Engineer: The target is the type I secretion C-terminal target domain (VC_A0849 subclass) from Achromobacter.

Target sequence: MLVGENDSTLTKYLDFRKEGYNTVIDVNTQGKLGTQGADQKIVLENVDLTHDAYGQFMNNQAIINDLLQKGKLNVDHG

Starting minibinder: EDVEIRLPPRKIGGNEWEFIMYVYVDGKEYFPVTMYVTLNDDDDDDDDGNPKVKIYMESLEYVSENIRLLAYIIIFIAPAIAKKLNLQ

Predicted starting complex, target first:
Amino acid sequence: MLVGENDSTLTKYLDFRKEGYNTVIDVNTQGKLGTQGADQKIVLENVDLTHDAYGQFMNNQAIINDLLQKGKLNVDHG
Amino acid sequence: EDVEIRLPPRKIGGNEWEFIMYVYVDGKEYFPVTMYVTLNDDDDDDDDGNPKVKIYMESLEYVSENIRLLAYIIIFIAPAIAKKLNLQ
């Protein structure tokens, strides 16, 4: 069952891209990433979140779903 | 304002990672926020196998909303990042 379907809205806020050896997370704080582009940025140095264990490219939704599955943090905490 | 956080994960133990969040606002560096992620194996007797995340920072209420959002995103994904890095 697609547990991450409710989390598909995160693609409006976050986009993951590889830049050199780093992963850059482009962020739009208003959820308008697709129409307005990024207004904030996170750089994960020496981290590649854009490929799976077999070296295959992961699109933005797949990356988000993978992180949510591995992370298992409570989302509604204060 | 343009907020950028740079996060260079550093392995400090077999299952421990140090995530220092270097915060830049309009190109000027502010004080960093240090986060530690401890990974537990699934068969660890003391825990349910969930990673532990410890954060050492002042209250998020005193930082700008943009910094708080980015920090929350990093906190949210940090266990998964640590798991992925531990496999390398």

Analyst: All structures and binding effects here, however plausible, are computed rather than measured.

Engineer: What happens on mutating leucine 70 to valine in the binder's helix?

Analyst: It ranks worse. Leucine rests against the target's Val27, Gln40 and Ile42. The shorter valine no longer reaches Val27, and the binder's Ile73 loses Val27 and Ile42 while gaining target Leu2, suggesting looser hydrophobic packing.

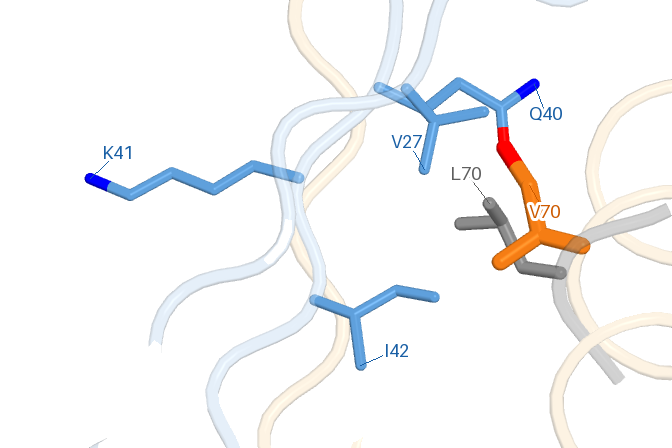
Leucine 70 to valine, with the old side chain gray, the new one orange, and target Val27, Gln40, Lys41 and Ile42 blue. Only one of the repeated predictions is pictured each time, with dashes for its possible hydrogen bonds; only those that persist from model to model count as bonds in the text.

Engineer: And leucine 70 to isoleucine?

Analyst: That also ranks worse, with no reliable placement on the target. Isoleucine matches leucine in size but, like valine, branches next to the backbone, so shape probably matters. Leucine stays.

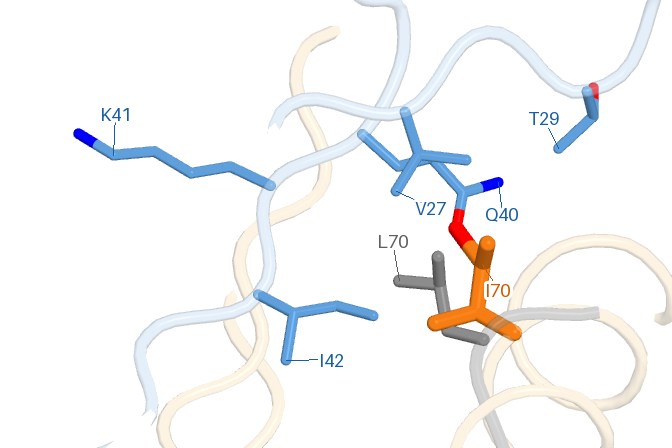
Leucine 70 to isoleucine, near target Val27, Gln40 and Ile42.

Engineer: What about isoleucine 5 to threonine with isoleucine 77 to proline?

Analyst: The pair is predicted to weaken binding greatly, and its pose is uncertain. Binder Ile5 pairs its backbone with target Lys41 and Val43, while binder Ile77 grazes target Ile25 and Leu67. Proline may disrupt the helix, but neither mutation is tested alone.

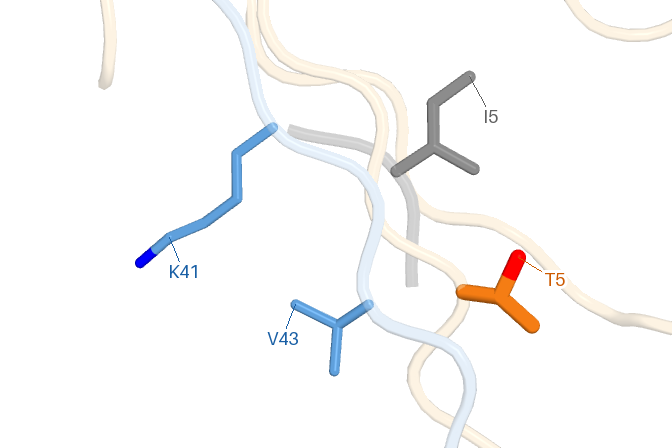
Isoleucine 5 to threonine, overlaid on the starting pose near target Lys41 and Val43.

Engineer: How does arginine 6 to isoleucine fare, in the first strand?

Analyst: It ranks far worse, without a dependable pose. Arginine lies against target Val43 and forms a salt bridge with Glu45. Isoleucine cannot pair with that negative charge, which plausibly explains the drop.

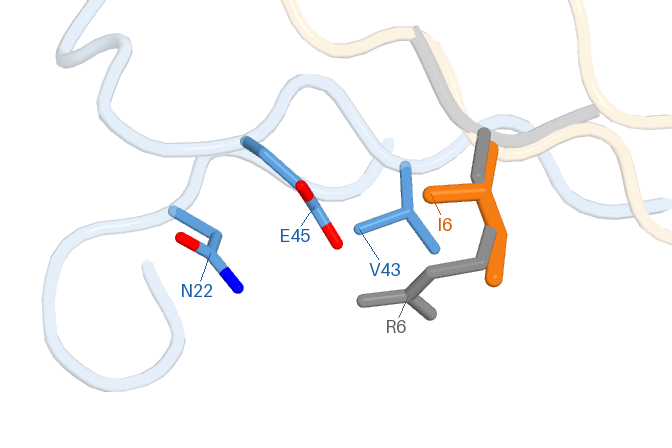
Arginine 6 to isoleucine, near target Asn22, Val43 and Glu45.

Engineer: Suppose isoleucine 5 to alanine accompanies arginine 6 to isoleucine?

Analyst: Again the variant ranks far worse and cannot be placed reliably. Replacing the arginine is damaging by itself, so alanine's effect on the strand remains unknown.

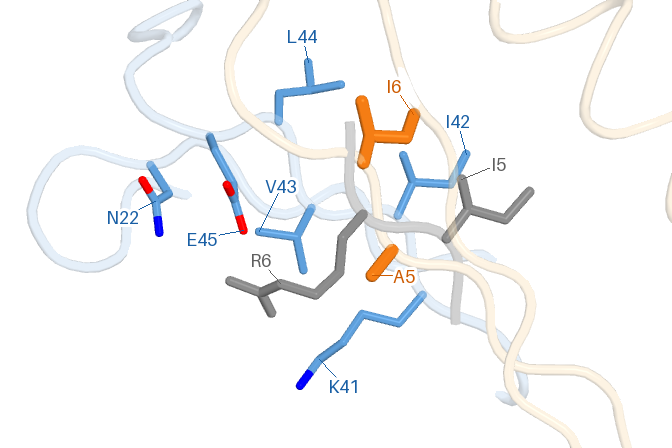
Isoleucine 5 to alanine and arginine 6 to isoleucine, overlaid on the starting pose along target Lys41 to Glu45.

Engineer: And leucine 85 to phenylalanine, at the helix's end?

Analyst: Predicted binding is much weaker. Leucine touches target Val47. The larger ring may not fit there, though the variant's pose is too uncertain to tell.

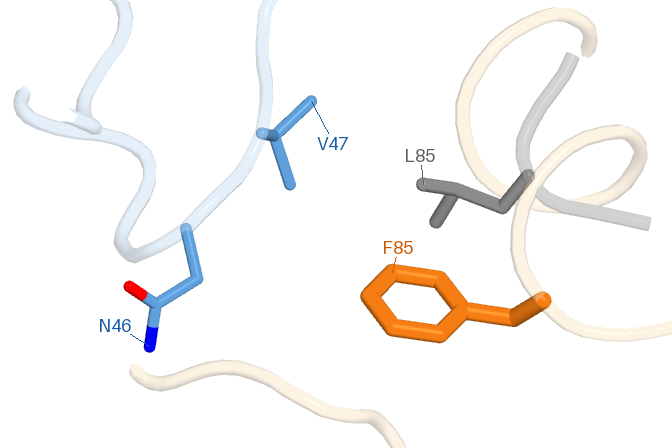
Leucine 85 to phenylalanine, near target Asn46 and Val47.

Engineer: What of leucine 69 to lysine with alanine 80 to valine, both in the helix?

Analyst: This ranks better and becomes the parent, the design that further mutations build on. Valine keeps alanine's contacts with target Leu67 and Lys70, perhaps filling the space more fully, while lysine only brushes leucine's former partner, target Thr29. Nearby, binder Lys84 gains a hydrogen bond to the target backbone at Asp48, and binder Lys83 loses its own at Lys70.

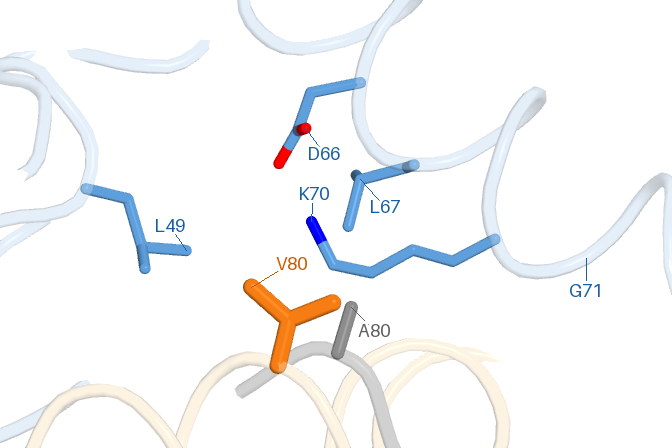
Alanine 80 to valine, near target Leu49, Leu67 and Lys70.

Engineer: How about aspartate 48 to proline with asparagine 50 to arginine, in a binder loop?

Analyst: Together they are predicted to strengthen binding, and both join the parent. Neither old residue contacts the target steadily. Now Arg50 makes a backbone hydrogen bond with target Asn74, which Pro48 skims. Binder Lys52 also bonds to Asn74, and binder Pro51 meets target Asp76. The loop may be better positioned, but the credit cannot be divided.

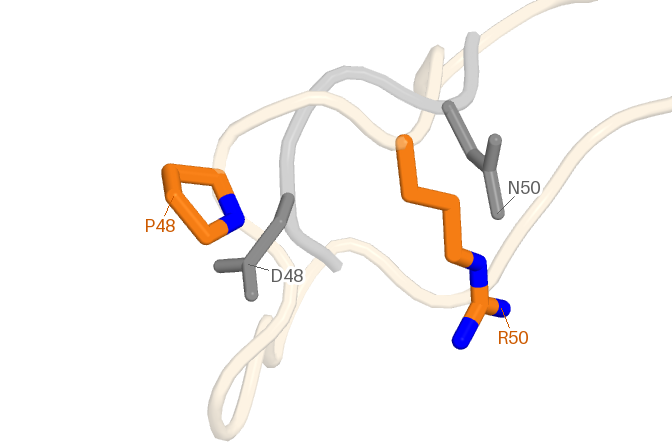
Aspartate 48 to proline and asparagine 50 to arginine, with no target residue close enough to draw.

Engineer: And arginine 6 to methionine with isoleucine 55 to leucine?

Analyst: That ranks far worse, with no trustworthy pose. Methionine cannot keep the salt bridge to target Glu45. However, Ile55, in another binder strand, touches target Val75 and His77 and pairs with the backbone of Asp76 and Gly78, so either mutation could be responsible.

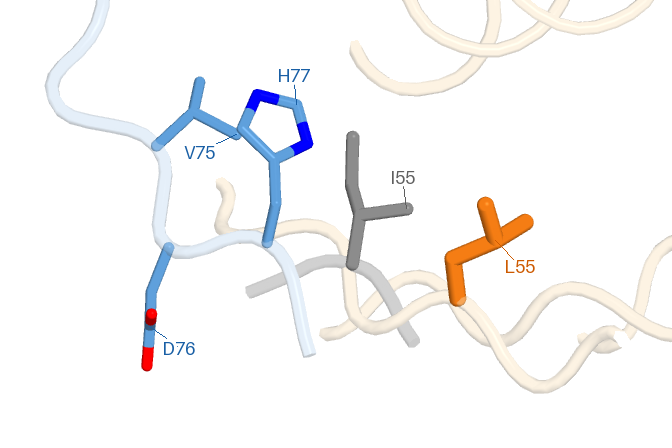
Isoleucine 55 to leucine, overlaid on the parent's pose near target Val75, Asp76 and His77.

Engineer: What does leucine 7 to valine do?

Analyst: It ranks better and is carried forward. Both residues pair with the backbone of target Val43 and Glu45 and lean on Leu44. Valine's preference for strands may steady this pairing. Elsewhere, binder Glu4, Pro9 and Ile81 regain target Val43, Val47 and Leu49 respectively, although binder Arg50 loses its bond to Asn74.

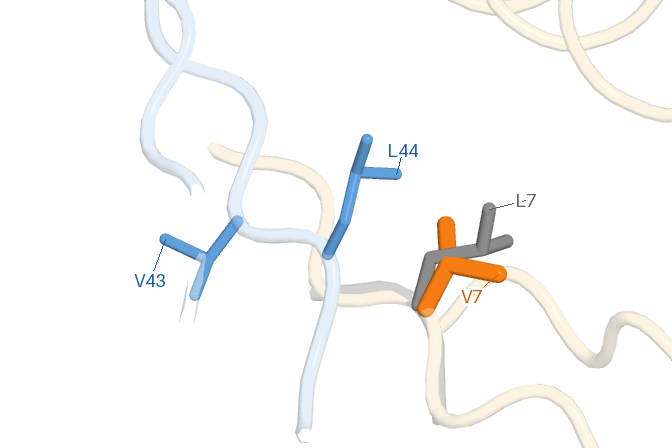
Leucine 7 to valine, near target Val43 and Leu44.

Engineer: Then phenylalanine 19 to tryptophan with tyrosine 72 to asparagine?

Analyst: They are predicted to weaken binding sharply. The helix's Tyr72 lies against target Met1, a contact the small, polar asparagine loses. Strand position 19 has no steady target contact either way, though tryptophan might disturb the binder's own fold.

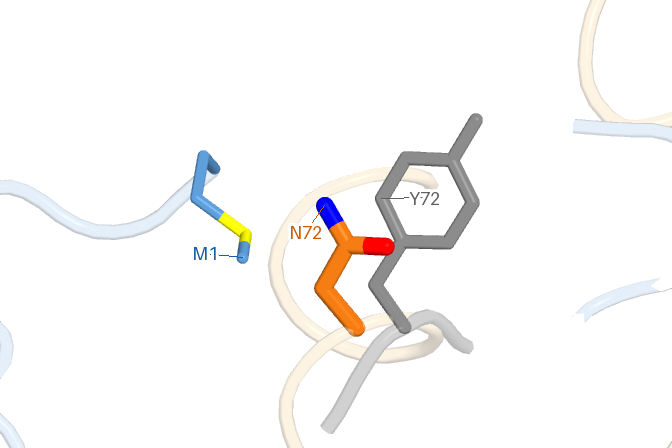
Tyrosine 72 to asparagine, near target Met1.

Engineer: What about isoleucine 74 to methionine with lysine 84 to leucine?

Analyst: The variant ranks worse. Methionine keeps target Ile42 and adds Leu44, but leucine cannot make lysine's hydrogen bonds to the target backbone at Asp48 and His51. That loss may outweigh the added packing.

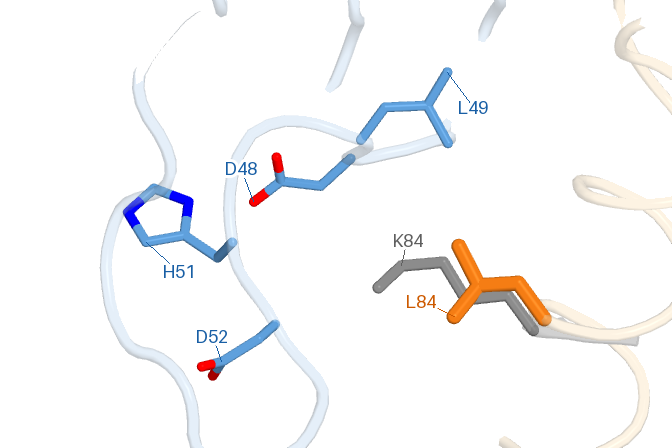
Lysine 84 to leucine, near target Asp48, Leu49 and His51.

Engineer: And reverting valine 80 to alanine?

Analyst: Predicted binding weakens. Alanine still touches target Leu67 and Lys70, but offers less nonpolar surface. This isolates a benefit from valine in the present parent, probably through snugger packing.

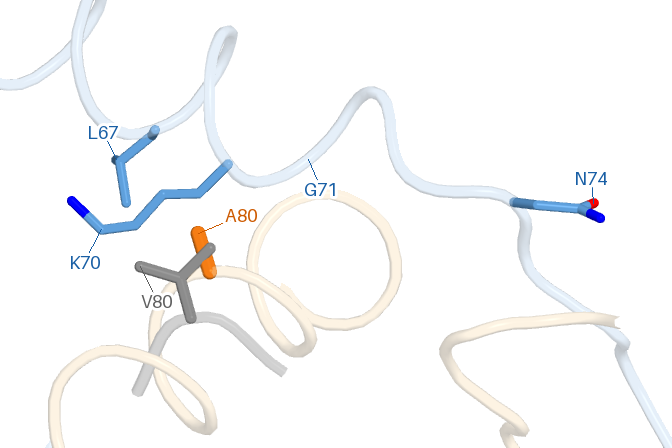
Valine 80 to alanine, near target Leu67, Lys70 and Gly71.

Engineer: How does isoleucine 73 to threonine do with valine 80 to tyrosine?

Analyst: It ranks far worse. Tyrosine keeps valine's partners and adds a hydrogen bond to target Asp66, while threonine loses target Leu2 and Val27, retaining only Ile42. A polar residue on that hydrophobic patch may be costly, as may tyrosine's bulk.

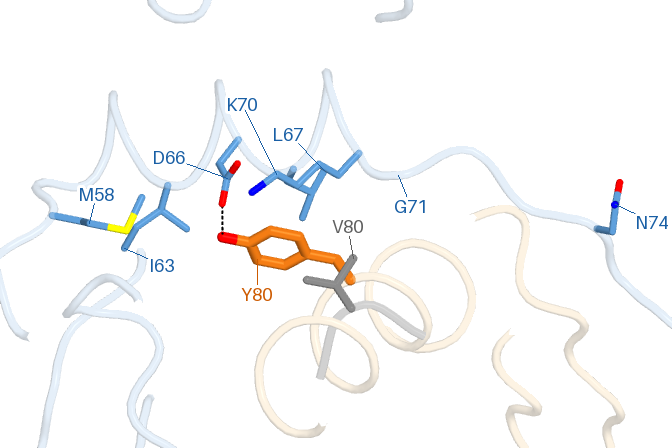
Valine 80 to tyrosine, near target Asp66, Leu67 and Lys70.

Engineer: And glutamate 1 to aspartate with isoleucine 81 to valine?

Analyst: Shortening both is predicted to weaken binding. The binder's first residue loses its backbone hydrogen bond with target Gln40. In the helix, valine keeps target Val47 and Leu49 but falls short of Leu44. Either loss could matter.

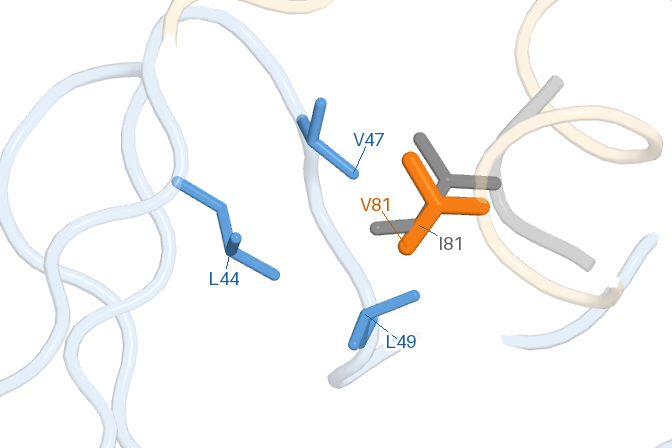
Isoleucine 81 to valine, near target Leu44, Val47 and Leu49.

Engineer: What about valine 7 to methionine with proline 9 to lysine?

Analyst: This ranks far worse, which the contacts hardly explain. Methionine keeps valine's partners, and lysine, in the following loop, adds hydrogen bonds to the target backbone at Glu45 and Asn46, though binder Glu4 loses target Val43. Giving up valine's strand preference or proline's rigidity might be the cost.

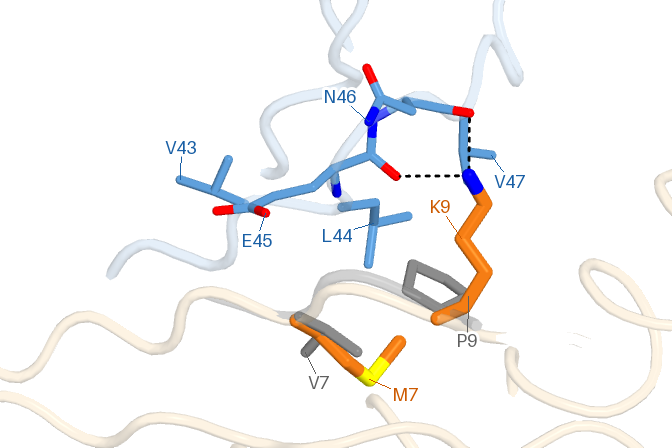
Valine 7 to methionine and proline 9 to lysine, along target Val43 to Val47.

Engineer: And methionine 21 to leucine with proline 51 to alanine?

Analyst: It ranks about the same, so the parent stays. Strand position 21 has no steady target contact before or after. In the loop, alanine merely grazes target Asn74 and Asp76, where proline has no lasting contact.

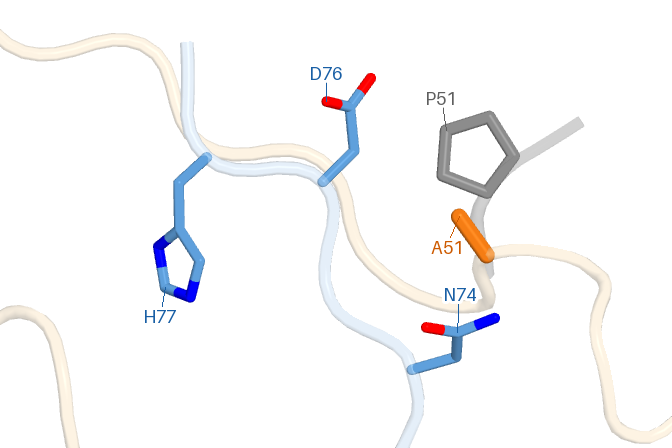
Proline 51 to alanine, near target Asn74, Asp76 and His77.

Engineer: What happens with lysine 52 to threonine and leucine 85 to serine?

Analyst: The pair ranks far worse and has no reliable pose. In the parent, Lys52 only skims target His77, and Leu85 target Asn46 and Val47. Such light contacts do not explain so large a drop.

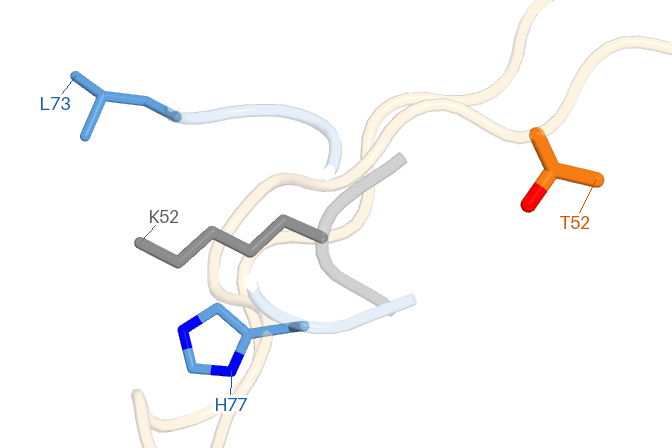
Lysine 52 to threonine, overlaid on the parent's pose near target Leu73 and His77.

Engineer: Which design is best overall?

Analyst: The current parent, which ranks far better than the start and has a confidently predicted interface. It carries leucine 7 to valine, aspartate 48 to proline, asparagine 50 to arginine, leucine 69 to lysine and alanine 80 to valine.

Its sequence: EDVEIRVPPRKIGGNEWEFIMYVYVDGKEYFPVTMYVTLNDDDDDDDPGRPKVKIYMESLEYVSENIRKLAYIIIFIAPVIAKKLNLQ

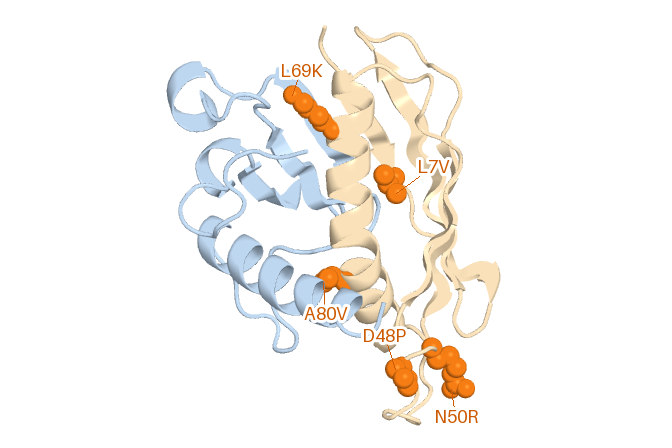
The final complex, with the target pale blue, the binder pale orange and the mutated side chains as orange spheres.

Engineer: So what does this target want from a binder?

Analyst: The predictions favor a strand and a helix working together. The binder's strand pairs through positions 3, 5 and 7 with the backbone of target Lys41, Val43 and Glu45. It does best with a positive arginine at 6, facing Glu45, and a compact valine at 7.

On the helix, they favor closely fitted hydrophobic side chains: Leu70 and Ile73 over target Val27 and Ile42, Val80 against target Leu67 and Lys70, and Ile81 among target Leu44, Val47 and Leu49. Binder Lys84 adds hydrogen bonds to the target backbone, and the loop's Pro48 and Arg50 help as a pair.

Single mutations argue against isoleucine at binder position 6, valine or isoleucine at 70, alanine at 80 and phenylalanine at 85. Paired mutations suggest, less firmly, avoiding proline at 77, small polar residues at 72, 73 and 85, a shorter side chain at 81 and leucine at 84. Extra hydrogen bonds alone do not ensure stronger predicted binding.